# Redesigning a nanobody against a TfoX/Sxy family protein

The target is a TfoX/Sxy family protein: MSTQKETVEFILEKLGELGRFAVRAMFGEYALYGDGKVVGLICDDQLYVKILPASAELEDICDKDEAYPGSRPHYVVEEVQLSQIPNLSEILINIAKSLPDKKLKKPKPPTRKASAGRRKKSPKKSKHSK

The starting nanobody, numbered sequentially along its chain: QVQLQESGGGLVQAGGSLRLSCATSTHISGSMMVAWFRQAPGKEREFVAVLNLFLDKTDYANSVKNRFTISRDNAKNTVYLQMNSLKPEDTAVYYCAATNFYSTTYSSEYFDNWGQGTQVTVSS

Co-folded model of the target and the binder:
Amino acid sequence: MSTQKETVEFILEKLGELGRFAVRAMFGEYALYGDGKVVGLICDDQLYVKILPASAELEDICDKDEAYPGSRPHYVVEEVQLSQIPNLSEILINIAKSLPDKKLKKPKPPTRKASAGRRKKSPKKSKHSK
Amino acid sequence: QVQLQESGGGLVQAGGSLRLSCATSTHISGSMMVAWFRQAPGKEREFVAVLNLFLDKTDYANSVKNRFTISRDNAKNTVYLQMNSLKPEDTAVYYCAATNFYSTTYSSEYFDNWGQGTQVTVSS
């Protein structure tokens, strides 16, 4: 069981919202992130959307299944349904809004260390991280 | 957790060239992206170039297209940024960054491993 890269690319293109959706690989499957939060999974070439109040309108549209044995149930969005749920990207972003903020931010690059004279037109001198 | 180290920055006259190197601590896998970003004083960090191994392609910011080339040497675990026809506007700290996220855009928020940066200064 695995997910093809072409399926991932197709799902991301259908969701749109440039810069808001990303995936991370997990042994041939993918976690789907919206605004930096896990909103679903892509397993066996199908999109699995978290079941939360923000996604409740999918109840009348999508079947439910475990994305993998032992996982919580998710709404299953088949490839053909990606075009049949025009607000799917909005639903996914609303899921993200309803989830707790992460305590850890992604690492920022270190600021190049400046010499003491930088404040007086000197360029910042860098030896390592800020 | 991949570690990244940039080198090759310096002072160069407008019209000149530099090659930046980004040494990675591990092999760069086919699900990764490795990119260069830059930040000038008082400005936001901006995307420069990416080696996108998820789609096996490279991409560039419009401001550097046809002047900069990203490449890699798998034997050395090194990603390069060849910078030609440099302009004063290219003056910035250049950062190498890597991620196991794939997105249709190259937002810095999805890069979770960063080098410390190397200064490039282009004099007119």

Every structure here is computed rather than measured, as is every gain, loss or lack of effect.

## Ser107Arg

What does arginine do at position 107 of the binder's CDR3 loop? It improves predicted binding, and this replacement is carried forward in the best design so far. Serine has no stable target contact, and arginine only grazes target Gly19. The binder shifts, bringing its CDR1 residue Met32 against target Ala25 and Tyr30 while losing a hydrogen bond to target Lys5 and a salt bridge to target Arg24. The benefit may therefore be indirect.

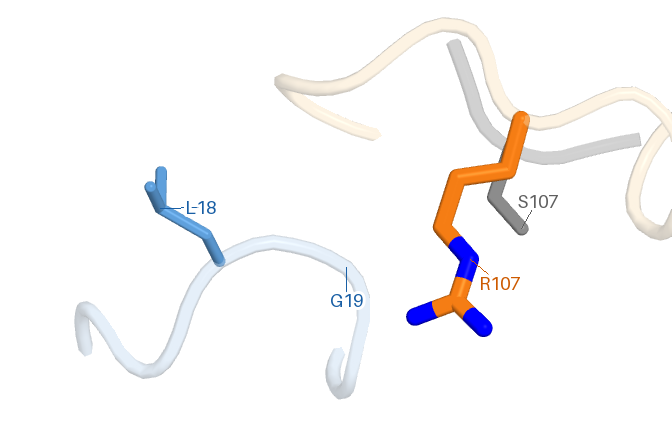
Ser107Arg, with the old side chain gray, the new one orange, and target Leu18 and Gly19 blue. Dashes in these pictures mark polar contacts in a single prediction; some don't hold up in repeat predictions, and the text doesn't count them.

## Ser103Lys

How does lysine fare at CDR3 position 103? Predicted binding is greatly reduced. The binder's serine hydrogen-bonds to the backbone of target Phe21 and rests against target Ala22. The lysine variant cannot be placed reliably, perhaps because a long, charged side chain does not fit so close to the target's strand.

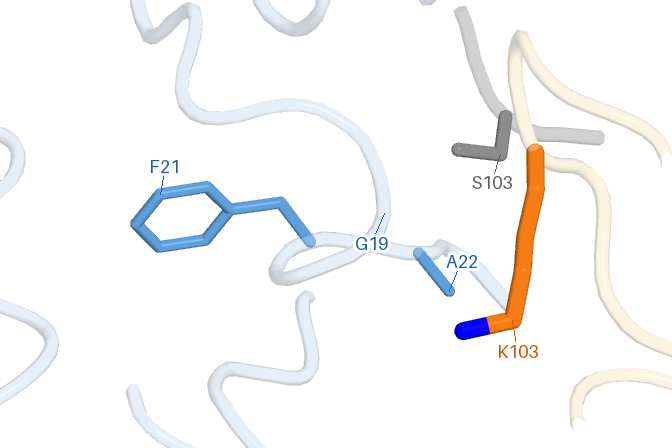
Ser103Lys beside target Gly19, Phe21 and Ala22.

## Leu55Asn

What if Leu55 in the binder's CDR2 becomes asparagine? Predicted binding is essentially unchanged, so leucine stays. Leucine lies against Glu9 on a target helix, whereas asparagine hydrogen-bonds to it. The new bond may only repay the cost of taking both polar groups out of water.

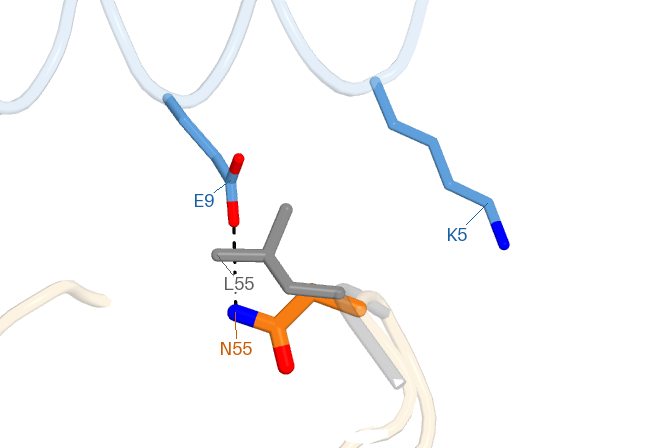
Leu55Asn with target Lys5 and Glu9.

## Ser103Asn

Can asparagine stand in for the binder's Ser103? By the score, it is far inferior to the best design so far. It still touches target Ala22 but loses the bond to the backbone of target Phe21, and binder Met32 loses its contacts as the pose moves. Polarity alone seems insufficient, since a longer amide need not line up where a short hydroxyl does.

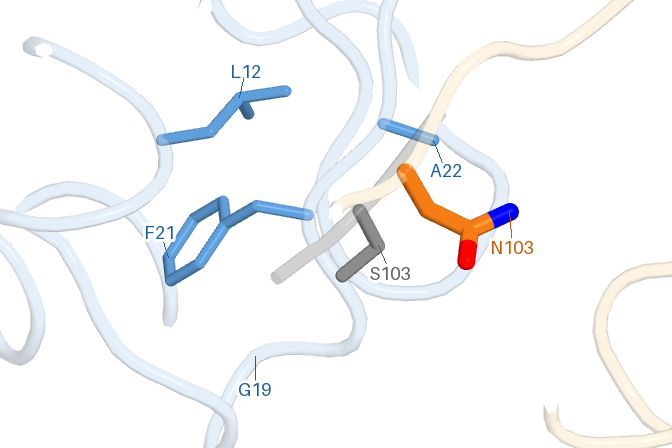
Ser103Asn among target Leu12, Gly19, Phe21 and Ala22.

## Thr105Ser and Ser108Ile

What comes of pairing Thr105Ser with Ser108Ile in CDR3? Predicted binding stays about level, and neither is kept. Without threonine's methyl group, contact with target Leu18 and Gly19 becomes faint. Binder position 108, previously unengaged, just brushes target Pro109. Either both replacements matter little or their effects cancel.

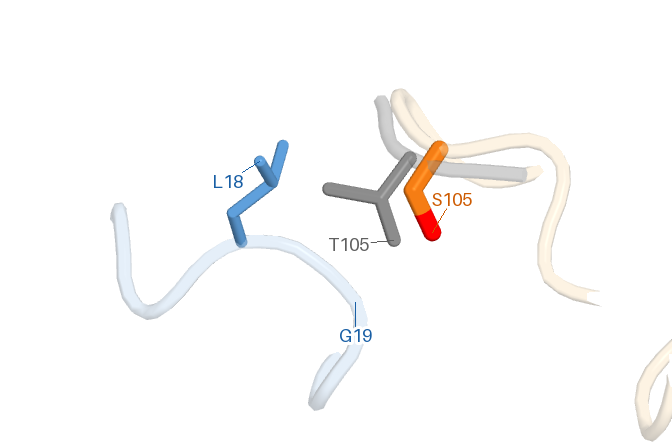
Thr105Ser next to target Leu18 and Gly19.

## Phe54Glu and Tyr110Ala

How does the binder respond to Phe54Glu together with Tyr110Ala? Predicted binding is sharply reduced, and no dependable pose emerges. In the best design so far, binder Phe54 nestles against target Lys5, Val8 and Tyr30, while binder Tyr110 covers target Gly19 and Ala22 and hydrogen-bonds to the Gly19 backbone. Losing both rings probably removes much buried surface, but this step cannot divide the blame.

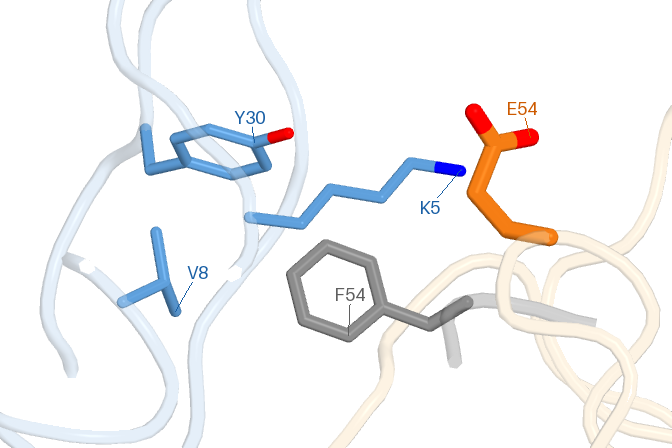
Phe54Glu, with the variant laid onto the earlier pose, near target Lys5, Val8 and Tyr30.

## Ser103Val

Does compact valine suit binder position 103? The variant is far inferior by the score, and its placement is uncertain. Valine has no hydroxyl to offer the backbone of target Phe21, and its branch may crowd target Ala22. Together with lysine and asparagine, it suggests that this site needs serine's small size, its hydrogen bond, or both.

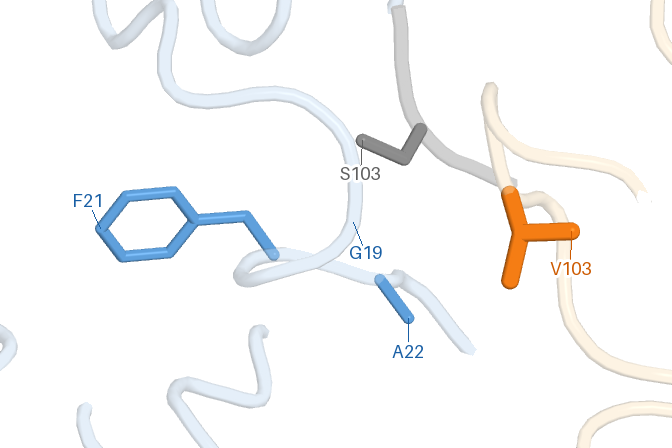
Ser103Val beside target Gly19, Phe21 and Ala22.

## Leu55Gly and Arg107Ser

What happens when binder Leu55 becomes glycine and Arg107 returns to serine? Predicted binding is roughly unchanged, so Leu55 and Arg107 remain. Glycine hardly reaches target Glu9, and serine skims target Arg20. As the pose adjusts, CDR3 loses contacts with target Leu18 and Gly19 but gains others, including a salt bridge from binder Glu109 to target Arg20. These exchanges may balance, and arginine appears dispensable in this combination.

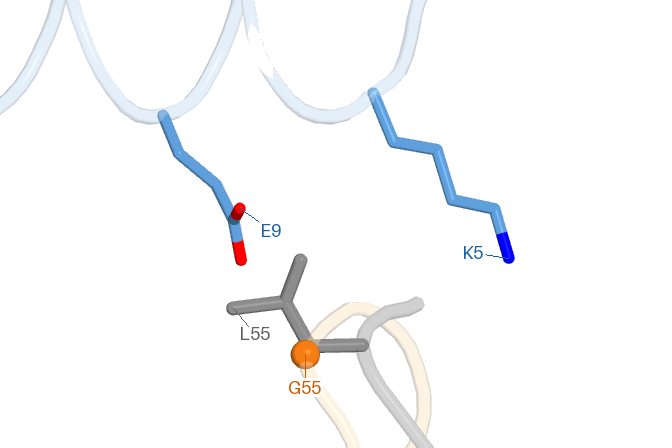
Leu55Gly with target Lys5 and Glu9.

## Tyr110His

Can histidine take the place of the binder's Tyr110? This replacement reduces predicted binding. The smaller, more polar ring still meets target Gly19 but loses the hydrogen bond to its backbone and the contact with target Ala22. Binder Met32 also disengages. A larger ring may be needed to span this patch.

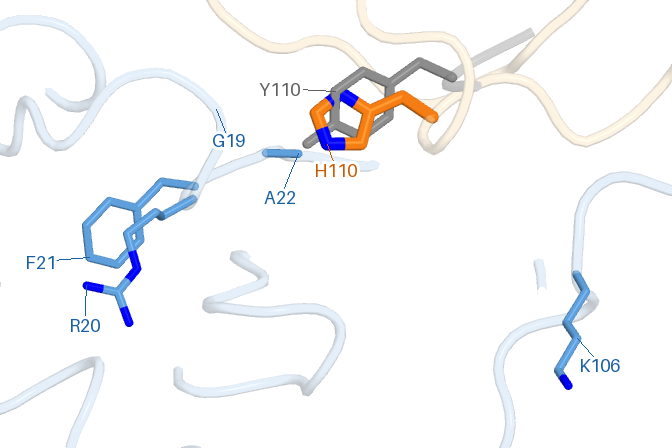
Tyr110His amid target Gly19, Arg20, Phe21, Ala22 and Lys106.

## Ser108Asp

What is the effect of aspartate at binder position 108? The design is inferior by the score. Neither serine nor aspartate makes lasting contact with the target, so direct contacts do not explain the result. Binder Met32 does move off target Ala25, and the added charge may alter how CDR3 sits.

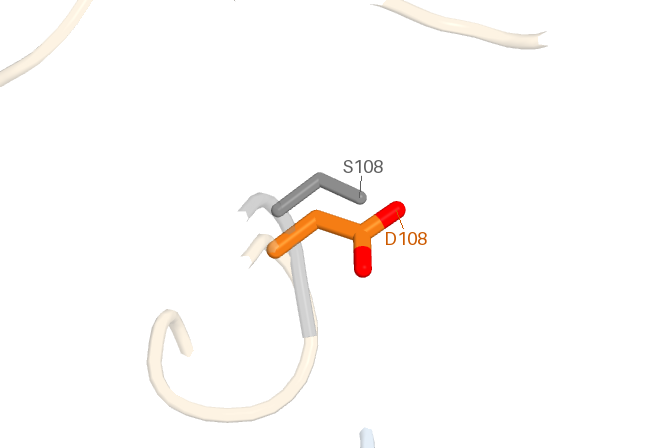
Ser108Asp, with no target residue near enough to draw.

## Phe54Asn

What if binder Phe54 alone changes, to asparagine? Predicted binding is heavily reduced, with no trustworthy pose. Phenylalanine lies against target Lys5, Val8 and Tyr30 and has a backbone hydrogen bond with that lysine. A small polar amide is probably a poor substitute for a ring on such a largely nonpolar surface.

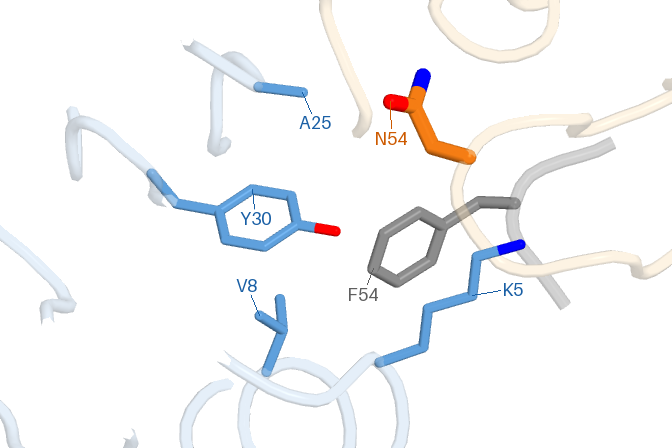
Phe54Asn facing target Lys5, Val8, Ala25 and Tyr30.

## Glu109Gly

Does trimming the binder's Glu109 to glycine matter? Predicted binding is about the same, and glutamate is retained. Contact with target Lys106 disappears, including a backbone hydrogen bond, while binder Arg107 gains a bond to the backbone of target Leu18. The lost interaction seems either minor or compensated.

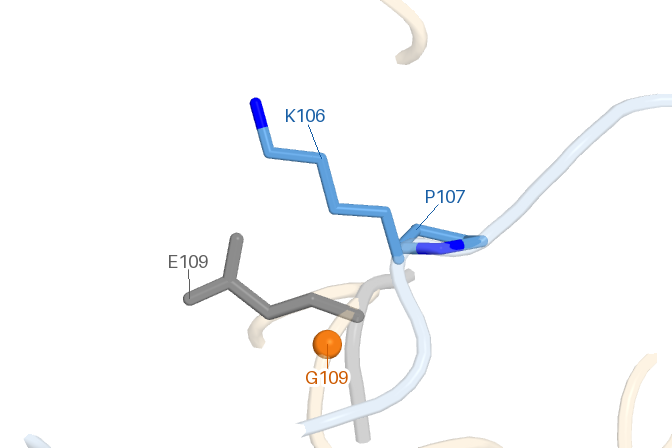
Glu109Gly near target Lys106 and Pro107.

## Tyr102His

How does histidine compare with tyrosine at binder position 102? It is far inferior by the score and leaves the pose unresolved. Tyrosine contacts target Leu12 and Val23, and its main chain hydrogen-bonds to that of Val23. Histidine could in principle make the same bond, so the larger ring's fit against these hydrophobic residues is probably what holds the segment in place.

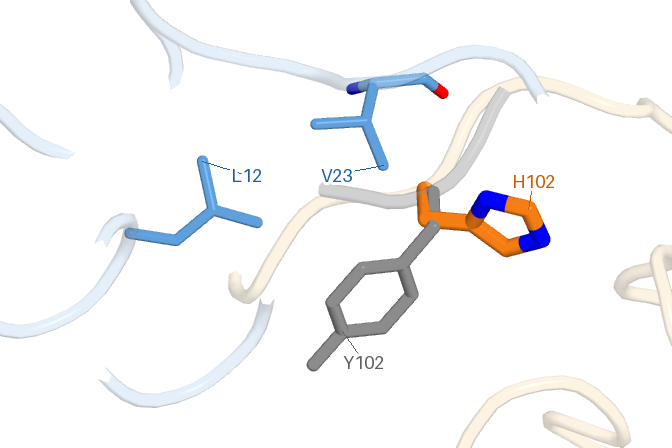
Tyr102His, with the variant laid onto the earlier pose, beside target Leu12 and Val23.

## Phe54Arg

Can arginine's long side chain do the job of binder Phe54? Predicted binding is greatly reduced, and the complex cannot be modelled with confidence. Arginine would bring positive charge near target Lys5 and cover target Val8 and Tyr30 poorly. Since neutral asparagine also fares badly, loss of the hydrophobic ring is the simplest shared explanation.

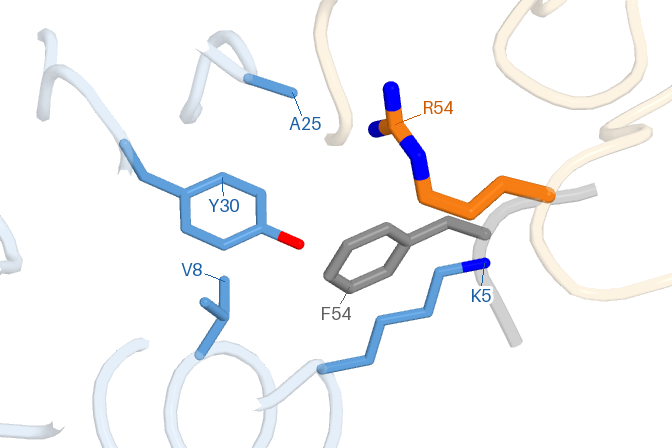
Phe54Arg facing target Lys5, Val8, Ala25 and Tyr30.

## Leu55Phe and Asn100Asp

What do Leu55Phe and Asn100Asp do together in the binder? They sharply reduce predicted binding. Phenylalanine reaches target Leu12 as well as Glu9, and aspartate forms a salt bridge with target Arg24, which asparagine only grazes. However, the pose shifts, binder Tyr102 leaves target Leu12, and binder Met32 loses its partners. Attractive new contacts may be displacing more valuable ones, though neither replacement is tested alone.

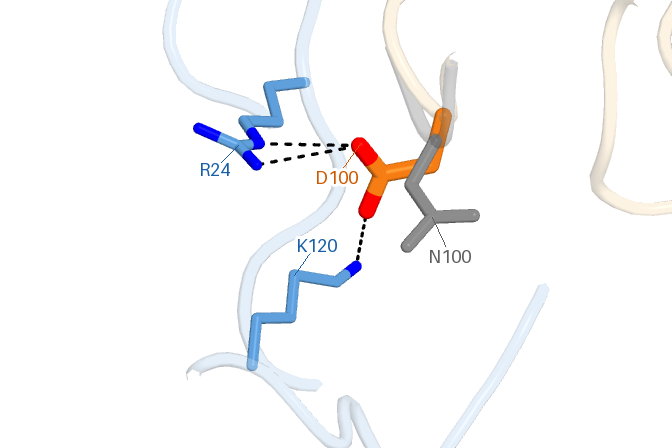
Asn100Asp, with the old binder laid onto the new pose, near target Arg24 and Lys120.

## Thr104Ile and Tyr110Phe

What follows when Thr104Ile and Tyr110Phe each remove a hydroxyl from CDR3? Predicted binding is improved, and both join Arg107 in the best design so far. Isoleucine keeps threonine's contact with target Leu12 and extends along the helix to Glu13. Phenylalanine gives up target Gly19, including the hydrogen bond, but keeps target Ala22 and adds Arg20 and Leu104. Broader nonpolar contact plausibly explains the gain, which cannot be assigned to either replacement alone.

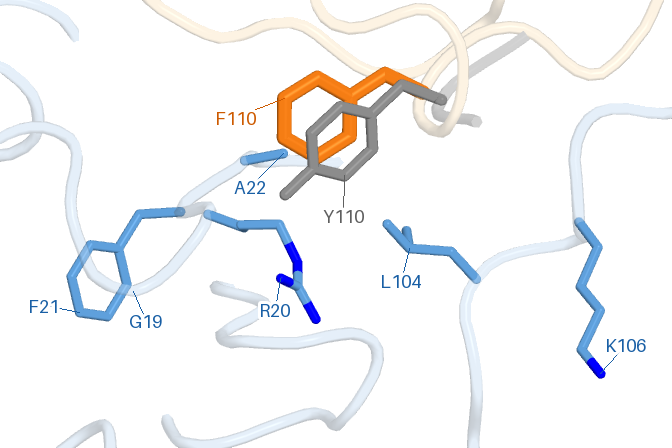
Tyr110Phe amid target Gly19, Arg20, Phe21, Ala22, Leu104 and Lys106.

## Leu55Ile and Phe101Ile

How does isoleucine serve in place of both binder Leu55 and Phe101? The pair is far inferior by the score to the best design so far. Position 55 still meets target Glu9. Position 101 retains target Arg24 and Leu104 but loses Ala22 and Tyr33, and binder Met32 and Ile104 also lose contacts. The missing flat ring is the likelier cause, although this step does not isolate it.

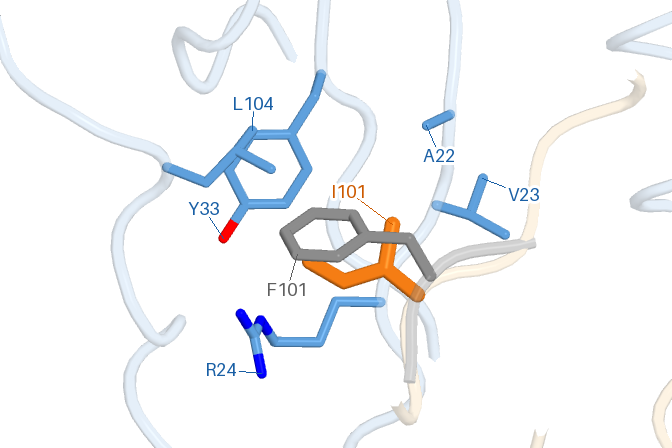
Phe101Ile among target Ala22, Val23, Arg24, Tyr33 and Leu104.

## Phe110Asp

Would aspartate suit binder position 110, next to target Arg20? Predicted binding is greatly reduced. Phenylalanine lies against target Arg20, Ala22 and Leu104, whereas aspartate holds no stable contact, and binder Met32 comes away too. Despite the nearby positive charge, this patch appears to reward nonpolar surface.

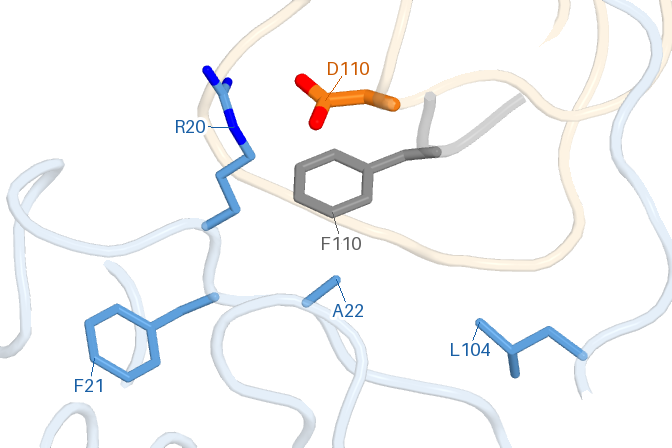
Phe110Asp with target Arg20, Phe21, Ala22 and Leu104.

## Ser107Arg, Thr104Ile and Tyr110Phe together

The overall best design carries these three replacements. It is far superior to the start by the score, and its interface is predicted with confidence.

Its sequence is: QVQLQESGGGLVQAGGSLRLSCATSTHISGSMMVAWFRQAPGKEREFVAVLNLFLDKTDYANSVKNRFTISRDNAKNTVYLQMNSLKPEDTAVYYCAATNFYSITYRSEFFDNWGQGTQVTVSS

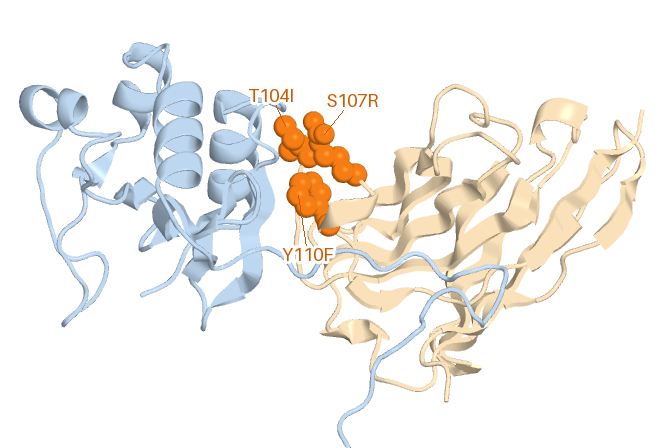
The final complex, with the target pale blue, the binder pale orange, and the side chains of binder Ile104, Arg107 and Phe110 as orange spheres.

## What this target wants from a binder

The predictions favor a CDR3 fitted closely to the target strand from Phe21 to Arg24. Binder Tyr102 supplies backbone pairing and a large ring against target Leu12 and Val23, and binder Ser103 supplies a small hydroxyl side chain beside the backbone of target Phe21. In CDR2, they favor the hydrophobic ring of Phe54 against target Lys5, Val8 and Tyr30.

Around this core, they favor a six-membered aromatic ring at binder position 110, best as phenylalanine paired with Ile104, and probably phenylalanine at 101. Contact between binder Met32 and target Ala25 and Tyr30 accompanies the superior designs, though that residue is never varied. Binder positions 55, 105, 107 and 109 tolerate some change.

The predictions argue against enlarging binder Ser103, trading the interface rings for polar or charged side chains, placing aspartate at binder position 108, and adding a salt bridge at the expense of existing hydrophobic contacts.